# Designing a nanobody against an Agromyces methyltransferase domain

An aspartate stood out at this site, a negative charge on a helical surface rich in valine, leucine and alanine. It belonged to the target, a methylated-DNA-[protein]-cysteine S-methyltransferase DNA binding domain-containing protein from Agromyces.

Target sequence: MPQQHAEGFVEAVLVVVADIPPGQVATYGDVAALLGSRGARAVGQVMARSGGDVPWWRVVRAGGRPPAGHAERARQHYLDEGTPLRPASDDDGYRIDLAACRWRA

Starting nanobody: EVQLVESGGGLVKPGGSLRLSCAASGFTFSSYYMAWFRQAPGKEREFVSAISRIGYTSYARSVKGRFTISRDNAKNSLYLQMNSLRAEDTAVYYCAATLRRGYLRGIEYYDYWGQGTLVTVSS

All structures and binding changes here were computed, not measured. Residues are numbered sequentially along each chain, without an antibody scheme.

That aspartate, target D19, initially met binder Y33 from CDR1 and R53 and I54 from CDR2. Binder Y56, Y103 and L104 covered hydrophobic side chains, while S58 and R105 engaged target E11. Each variant was compared with its parent, the best design up to that point.

## 1. I54K, S58Y and E108V

Binder I54 rested on target A18 and D19, S58 hydrogen-bonded to target E11, and E108 grazed target M1 and Q4. With all three replaced, the nanobody was predicted to bind more loosely. No reliable pose emerged, and no single substitution could be blamed.

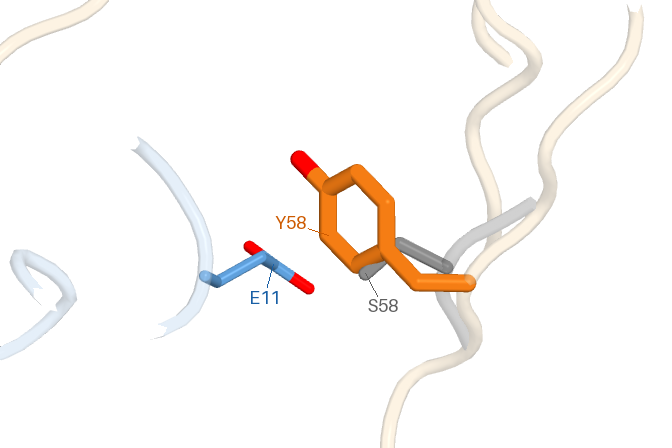
S58Y overlaid on the parent's pose near target E11, with the old side chain gray, the new one orange and the target blue. Throughout, dashed lines are the polar contacts of just the one model drawn; the text follows the consensus of the predictions, so the two can differ.

## 2. S52N

Binder S52, in CDR2, lightly touched target V15 and D19. The computed verdict on asparagine was detrimental. Its contacts were uncertain, but the position may have lacked room for a larger side chain.

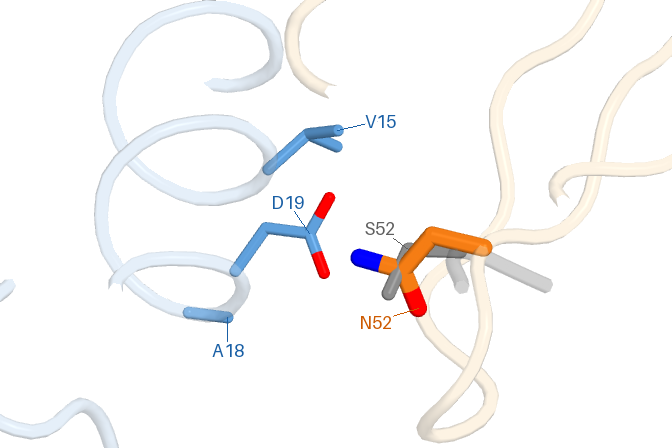
S52N beside target V15, A18 and D19.

## 3. Y56F

Binder Y56 lay against target L14, V15, A18 and V54. Removing its hydroxyl was predicted to impair binding. The variant could not be placed with confidence, and the parent's packing contacts did not explain why the hydroxyl mattered.

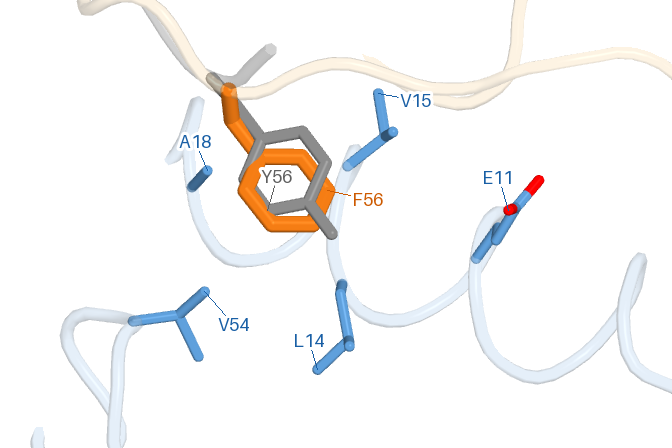
Y56F among target L14, V15, A18 and V54.

## 4. R101S

Binder R101, in CDR3, brushed target D19, L34, L35, W103 and A105. The serine variant was modelled as a looser binder. It gave no dependable pose, so the cause remained unclear.

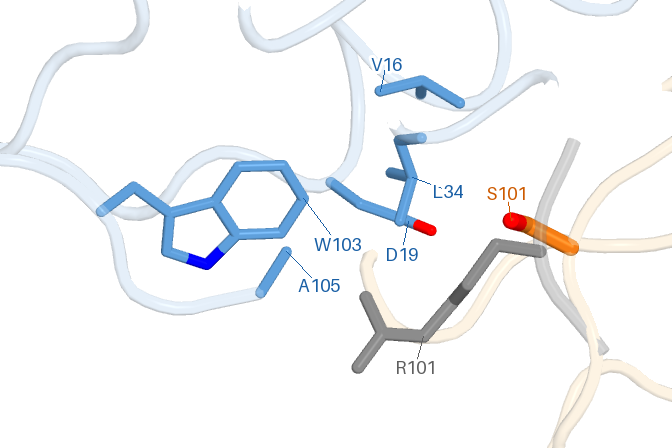
R101S overlaid on the parent's pose near target D19, L34, W103 and A105.

## 5. S52H, E108V and Y109L

Binder S52 skimmed target V15 and D19, E108 grazed target M1 and Q4, and Y109 leaned on target P2. The combination was predicted to be detrimental. Its placement was unresolved; crowding at position 52 was plausible, but the other substitutions could have contributed.

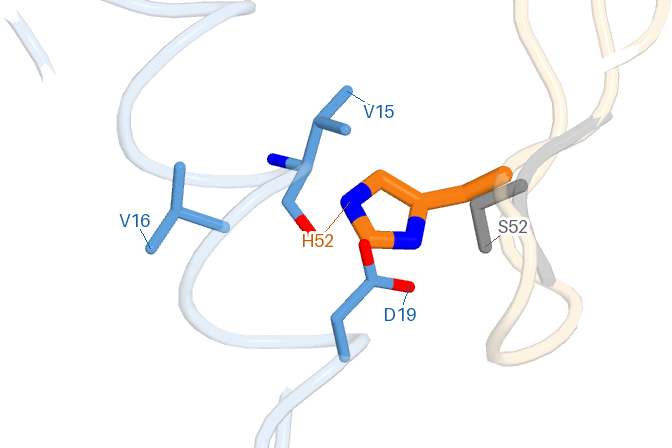
S52H overlaid on the parent's pose near target V15, V16 and D19.

## 6. Y33H

Binder Y33 covered target V15 and hydrogen-bonded to target D19. Histidine probably impaired binding, according to the prediction. No trustworthy geometry showed whether lost packing, a lost hydrogen bond or something else was responsible. The starting design remained the parent.

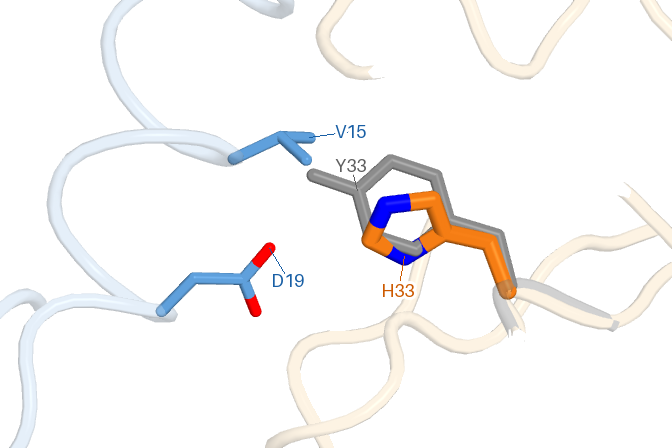
Y33H overlaid on the parent's pose beside target V15 and D19.

## 7. I54R

Binder I54 presented a branched hydrocarbon to target A18 and D19. With arginine there, the nanobody was predicted to bind far more tightly, and it became the parent.

R54 made a backbone hydrogen bond with target D19 and packed against D19 and P21, while binder R101 gained a hydrogen bond to the backbone of target A105. The longer reach toward P21 may have outweighed repulsion from nearby target R58.

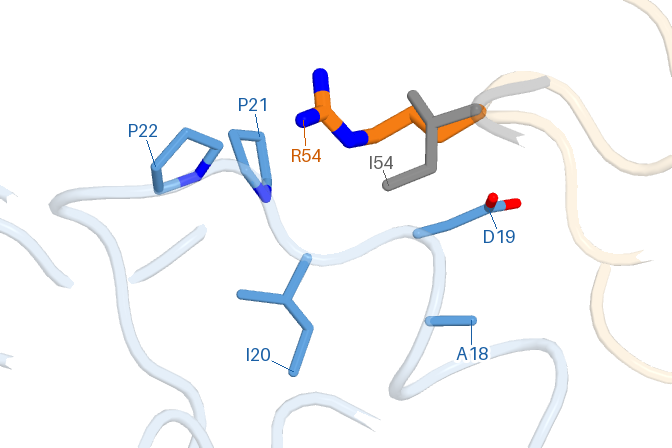
I54R beside target A18, D19, I20, P21 and P22.

## 8. R101S

Binder R101 now lay against target L34 and A105 and bonded to the latter's backbone. This time the computed effect of serine was inconsequential, and arginine was retained. S101 made only glancing contacts, but binder R53 gained a salt bridge to target D19, and binder Y33 shifted its packing from target V15 to D19. These adjustments may have compensated, illustrating how a substitution's effect can depend on its background.

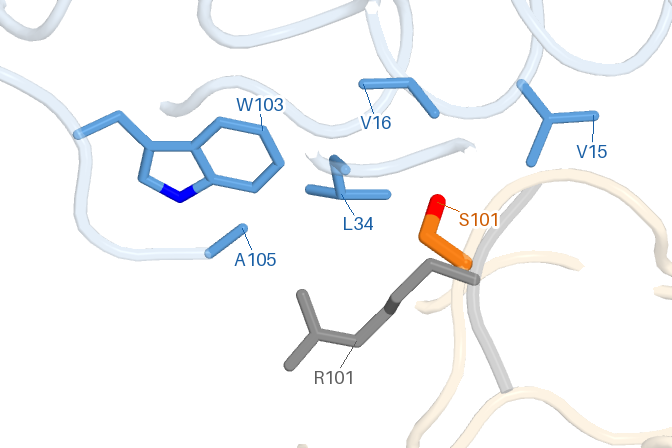
R101S near target V15, V16, L34, W103 and A105.

## 9. S58I

Binder S58 hydrogen-bonded to target E11. Isoleucine was predicted to improve binding and was carried forward. I58 packed against target E11, while binder Y33 and R53 gained packing on target D19, with R53 also forming a salt bridge. Glutamate has a hydrocarbon stem beneath its charge, which probably suited a nonpolar neighbour.

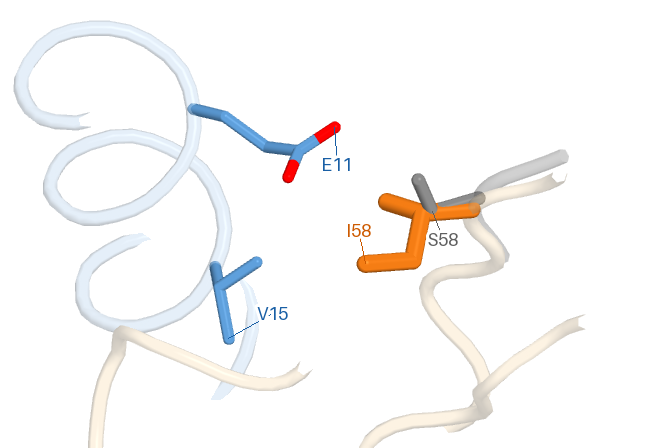
S58I beside target E11 and V15.

## 10. Y33R, S52M and R54T

Binder Y33, S52 and R54 all made hydrogen bonds with target D19, the last through backbone. Replacing them together gave much looser predicted binding. No credible pose remained, perhaps because so much of the aspartate's surroundings changed at once.

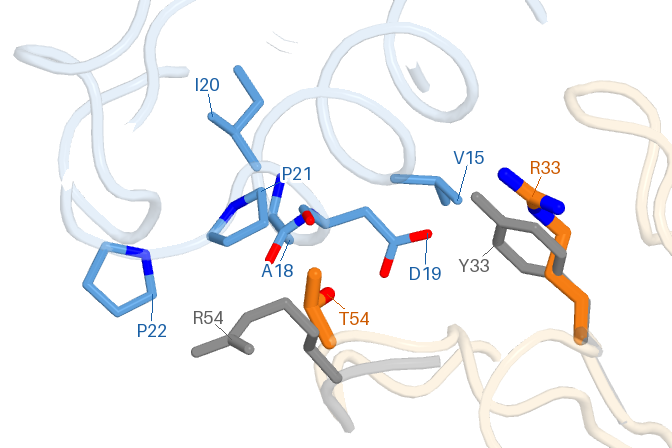
R54T and Y33R overlaid on the parent's pose near target V15, D19 and P21.

## 11. G102L

Binder G102 sat at the edge of contact with target E11, A12, V15, V16 and L35. The predicted effect of leucine was detrimental. L102 reached target L35 and binder R101 reached target V16, but binder Y103 lost its packing against L35, as did R101 against target A105. The added bulk seemed to displace its neighbours.

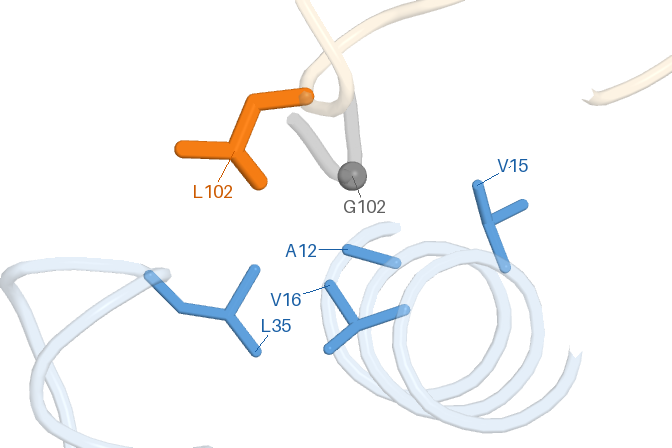
G102L among target A12, V15, V16 and L35.

## 12. R54G

Binder R54 lay along target D19 and P21. Glycine was expected to impair binding. The backbone hydrogen bond with D19 survived while the packing disappeared, suggesting that the arginine side chain itself contributed.

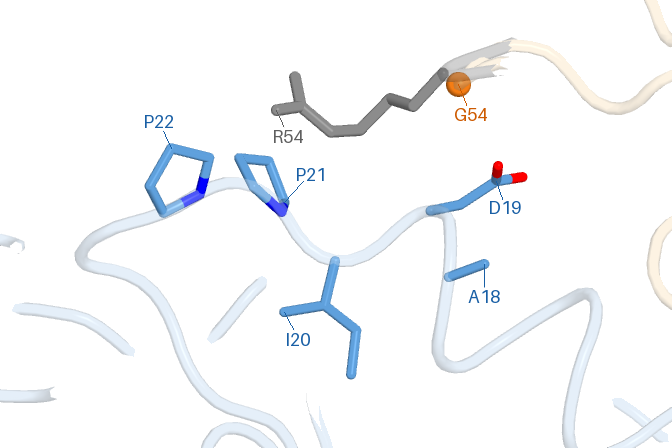
R54G beside target A18, D19 and P21.

## 13. Y33D, Y103F and G106E

Binder Y33 contacted target V15 and D19, Y103 rested on target A12 and L35, and G106 had no consistent partner. The triple variant was predicted to bind more tightly and became the parent.

F103 kept the tyrosine's contacts and added target P2 and F9, and E106 also met P2. D33 placed a negative charge near target D19, normally a liability. Binder R101 formed a salt bridge with D19 and packed against target W103, while binder R53 lost its bridge and packing to D19, and Y56 lost target V54. Broader CDR3 contact may have explained the gain, but no substitution could be credited individually.

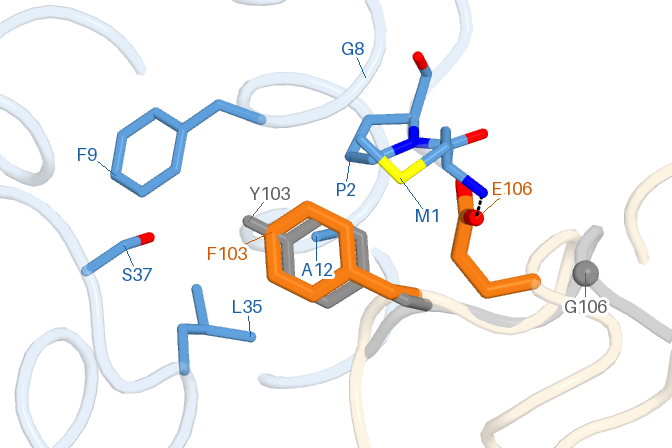
Y103F and G106E near target P2, F9, A12 and L35.

## 14. R101L

Binder R101 now paired with target D19 and lay against target W103 and A105. The computed verdict on leucine was unfavorable. L101 packed only against target L34, and binder R53 lost its backbone hydrogen bond with D19. A positive charge may have been especially useful with binder D33 so near the target's aspartate.

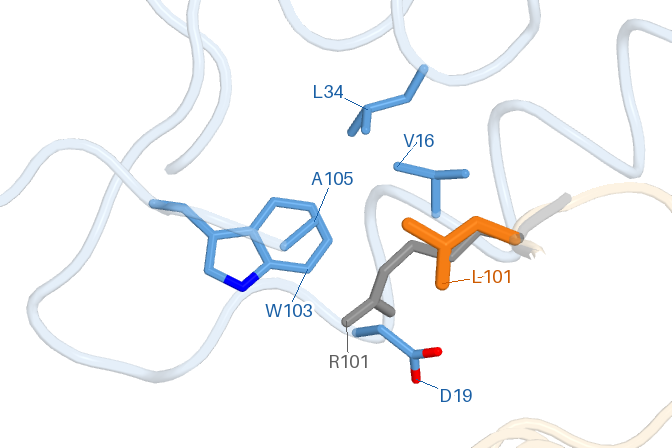
R101L near target D19, L34, W103 and A105.

## 15. S52G, R54L and F103I

Binder S52 bonded to target D19, R54 spanned target D19 and P21, and F103 covered target P2, F9, A12 and L35. The substitutions were predicted to impair binding severely. G52 lost the hydrogen bond, L54 lost P21, and I103 packed only against target G8. Together these losses probably outweighed gains elsewhere, including a salt bridge from binder R105 to target E7.

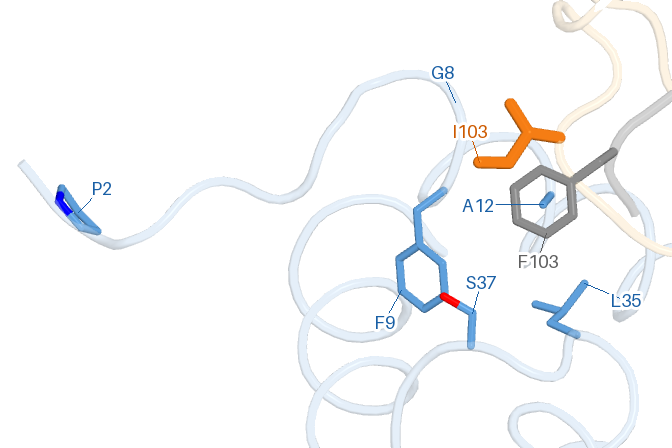
F103I among target P2, G8, F9, A12 and L35.

## 16. R105N

Binder R105 both packed against target E11 and formed a salt bridge with it. The asparagine variant bound more loosely in the prediction. N105 scarcely reached E11, and binder R53 and R54 lost their backbone hydrogen bonds with target D19. Either length or charge could have mattered.

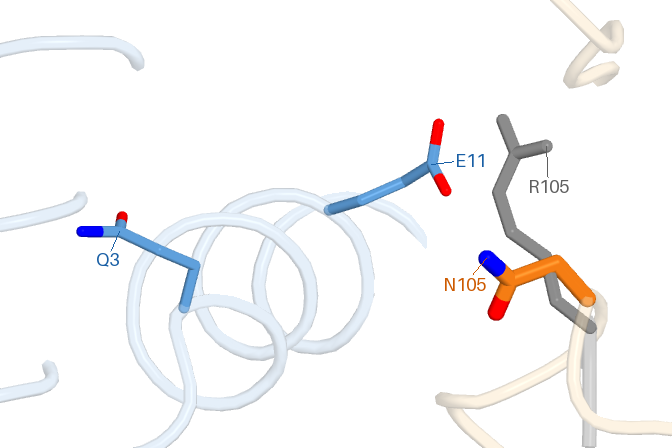
R105N near target Q3 and E11.

## 17. R105M

Binder R105, the partner of target E11, was next exchanged for a long, uncharged side chain. The modelled effect was detrimental. M105 preserved the packing without the salt bridge, and the same backbone bonds with target D19 disappeared. Taken with asparagine, this pointed to a need for the charge.

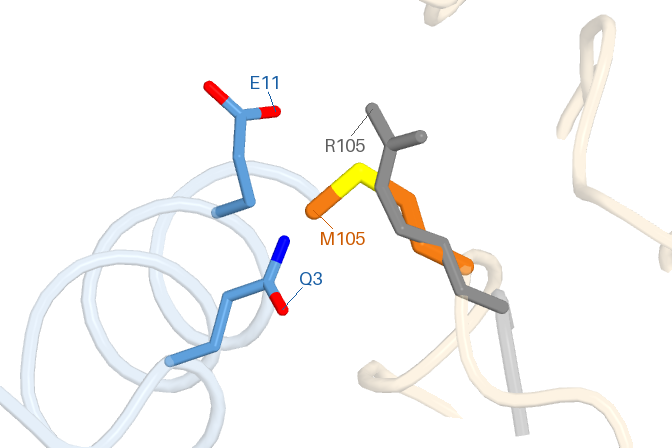
R105M near target Q3 and E11.

## 18. S52H, Y56H and E106L

Binder S52 bonded to target D19, Y56 covered target V15 and A18, and E106 touched target P2. This combination was expected to impair binding greatly. Its pose was too uncertain to interpret, although positions 52 and 56 had each been sensitive to an earlier single substitution.

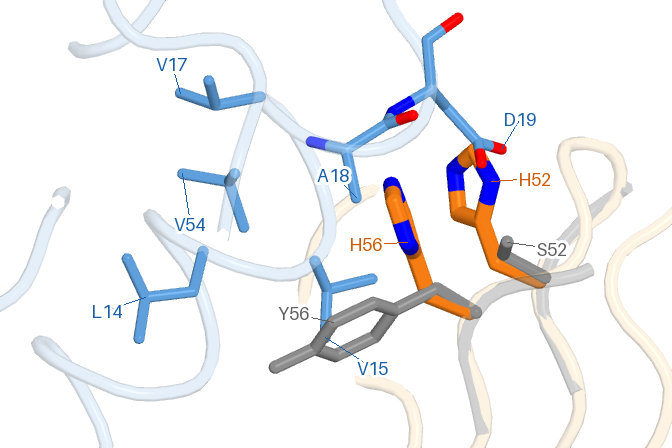
Y56H and S52H overlaid on the parent's pose near target V15, A18 and D19.

## What the predictions favored

The best design was variant 13, carrying Y33D, I54R, S58I, Y103F and G106E. It had a confidently modelled interface and was predicted to bind far better than the start.

Final sequence: EVQLVESGGGLVKPGGSLRLSCAASGFTFSSYDMAWFRQAPGKEREFVSAISRRGYTIYARSVKGRFTISRDNAKNSLYLQMNSLRAEDTAVYYCAATLRRGFLREIEYYDYWGQGTLVTVSS

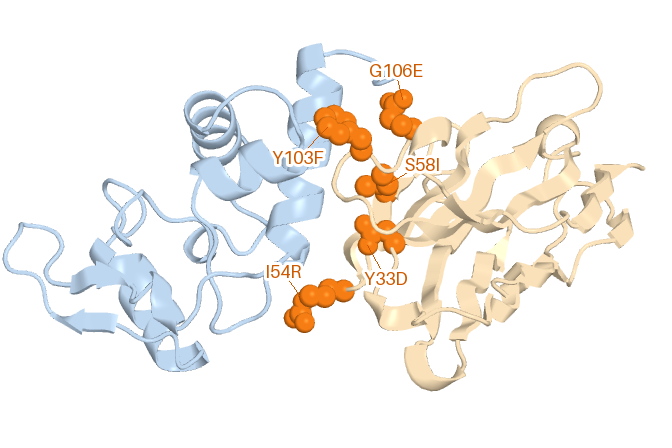
The whole final complex, with the target pale blue, the binder pale orange and side chains differing from the start as orange spheres.

The predictions favored a polar network around target D19: a small hydrogen-bonding serine at binder position 52, backbone hydrogen bonds involving 53 and 54, and a salt bridge from R101. Arginine at 54 also reached target P21. Target E11 was best served by nonpolar packing from binder I58 together with the positive charge of R105.

On the hydrophobic surface, the favored design kept binder Y56 and L104 over target V15 and an aromatic ring at 103 against target P2, F9, A12 and L35. F103, D33 and E106 were supported only as a set.

The predictions argued against enlarging binder position 52, adding bulk at G102, removing the hydroxyl of Y56 or the side chain of R54, and neutralizing R105 or, once it had paired with target D19, R101.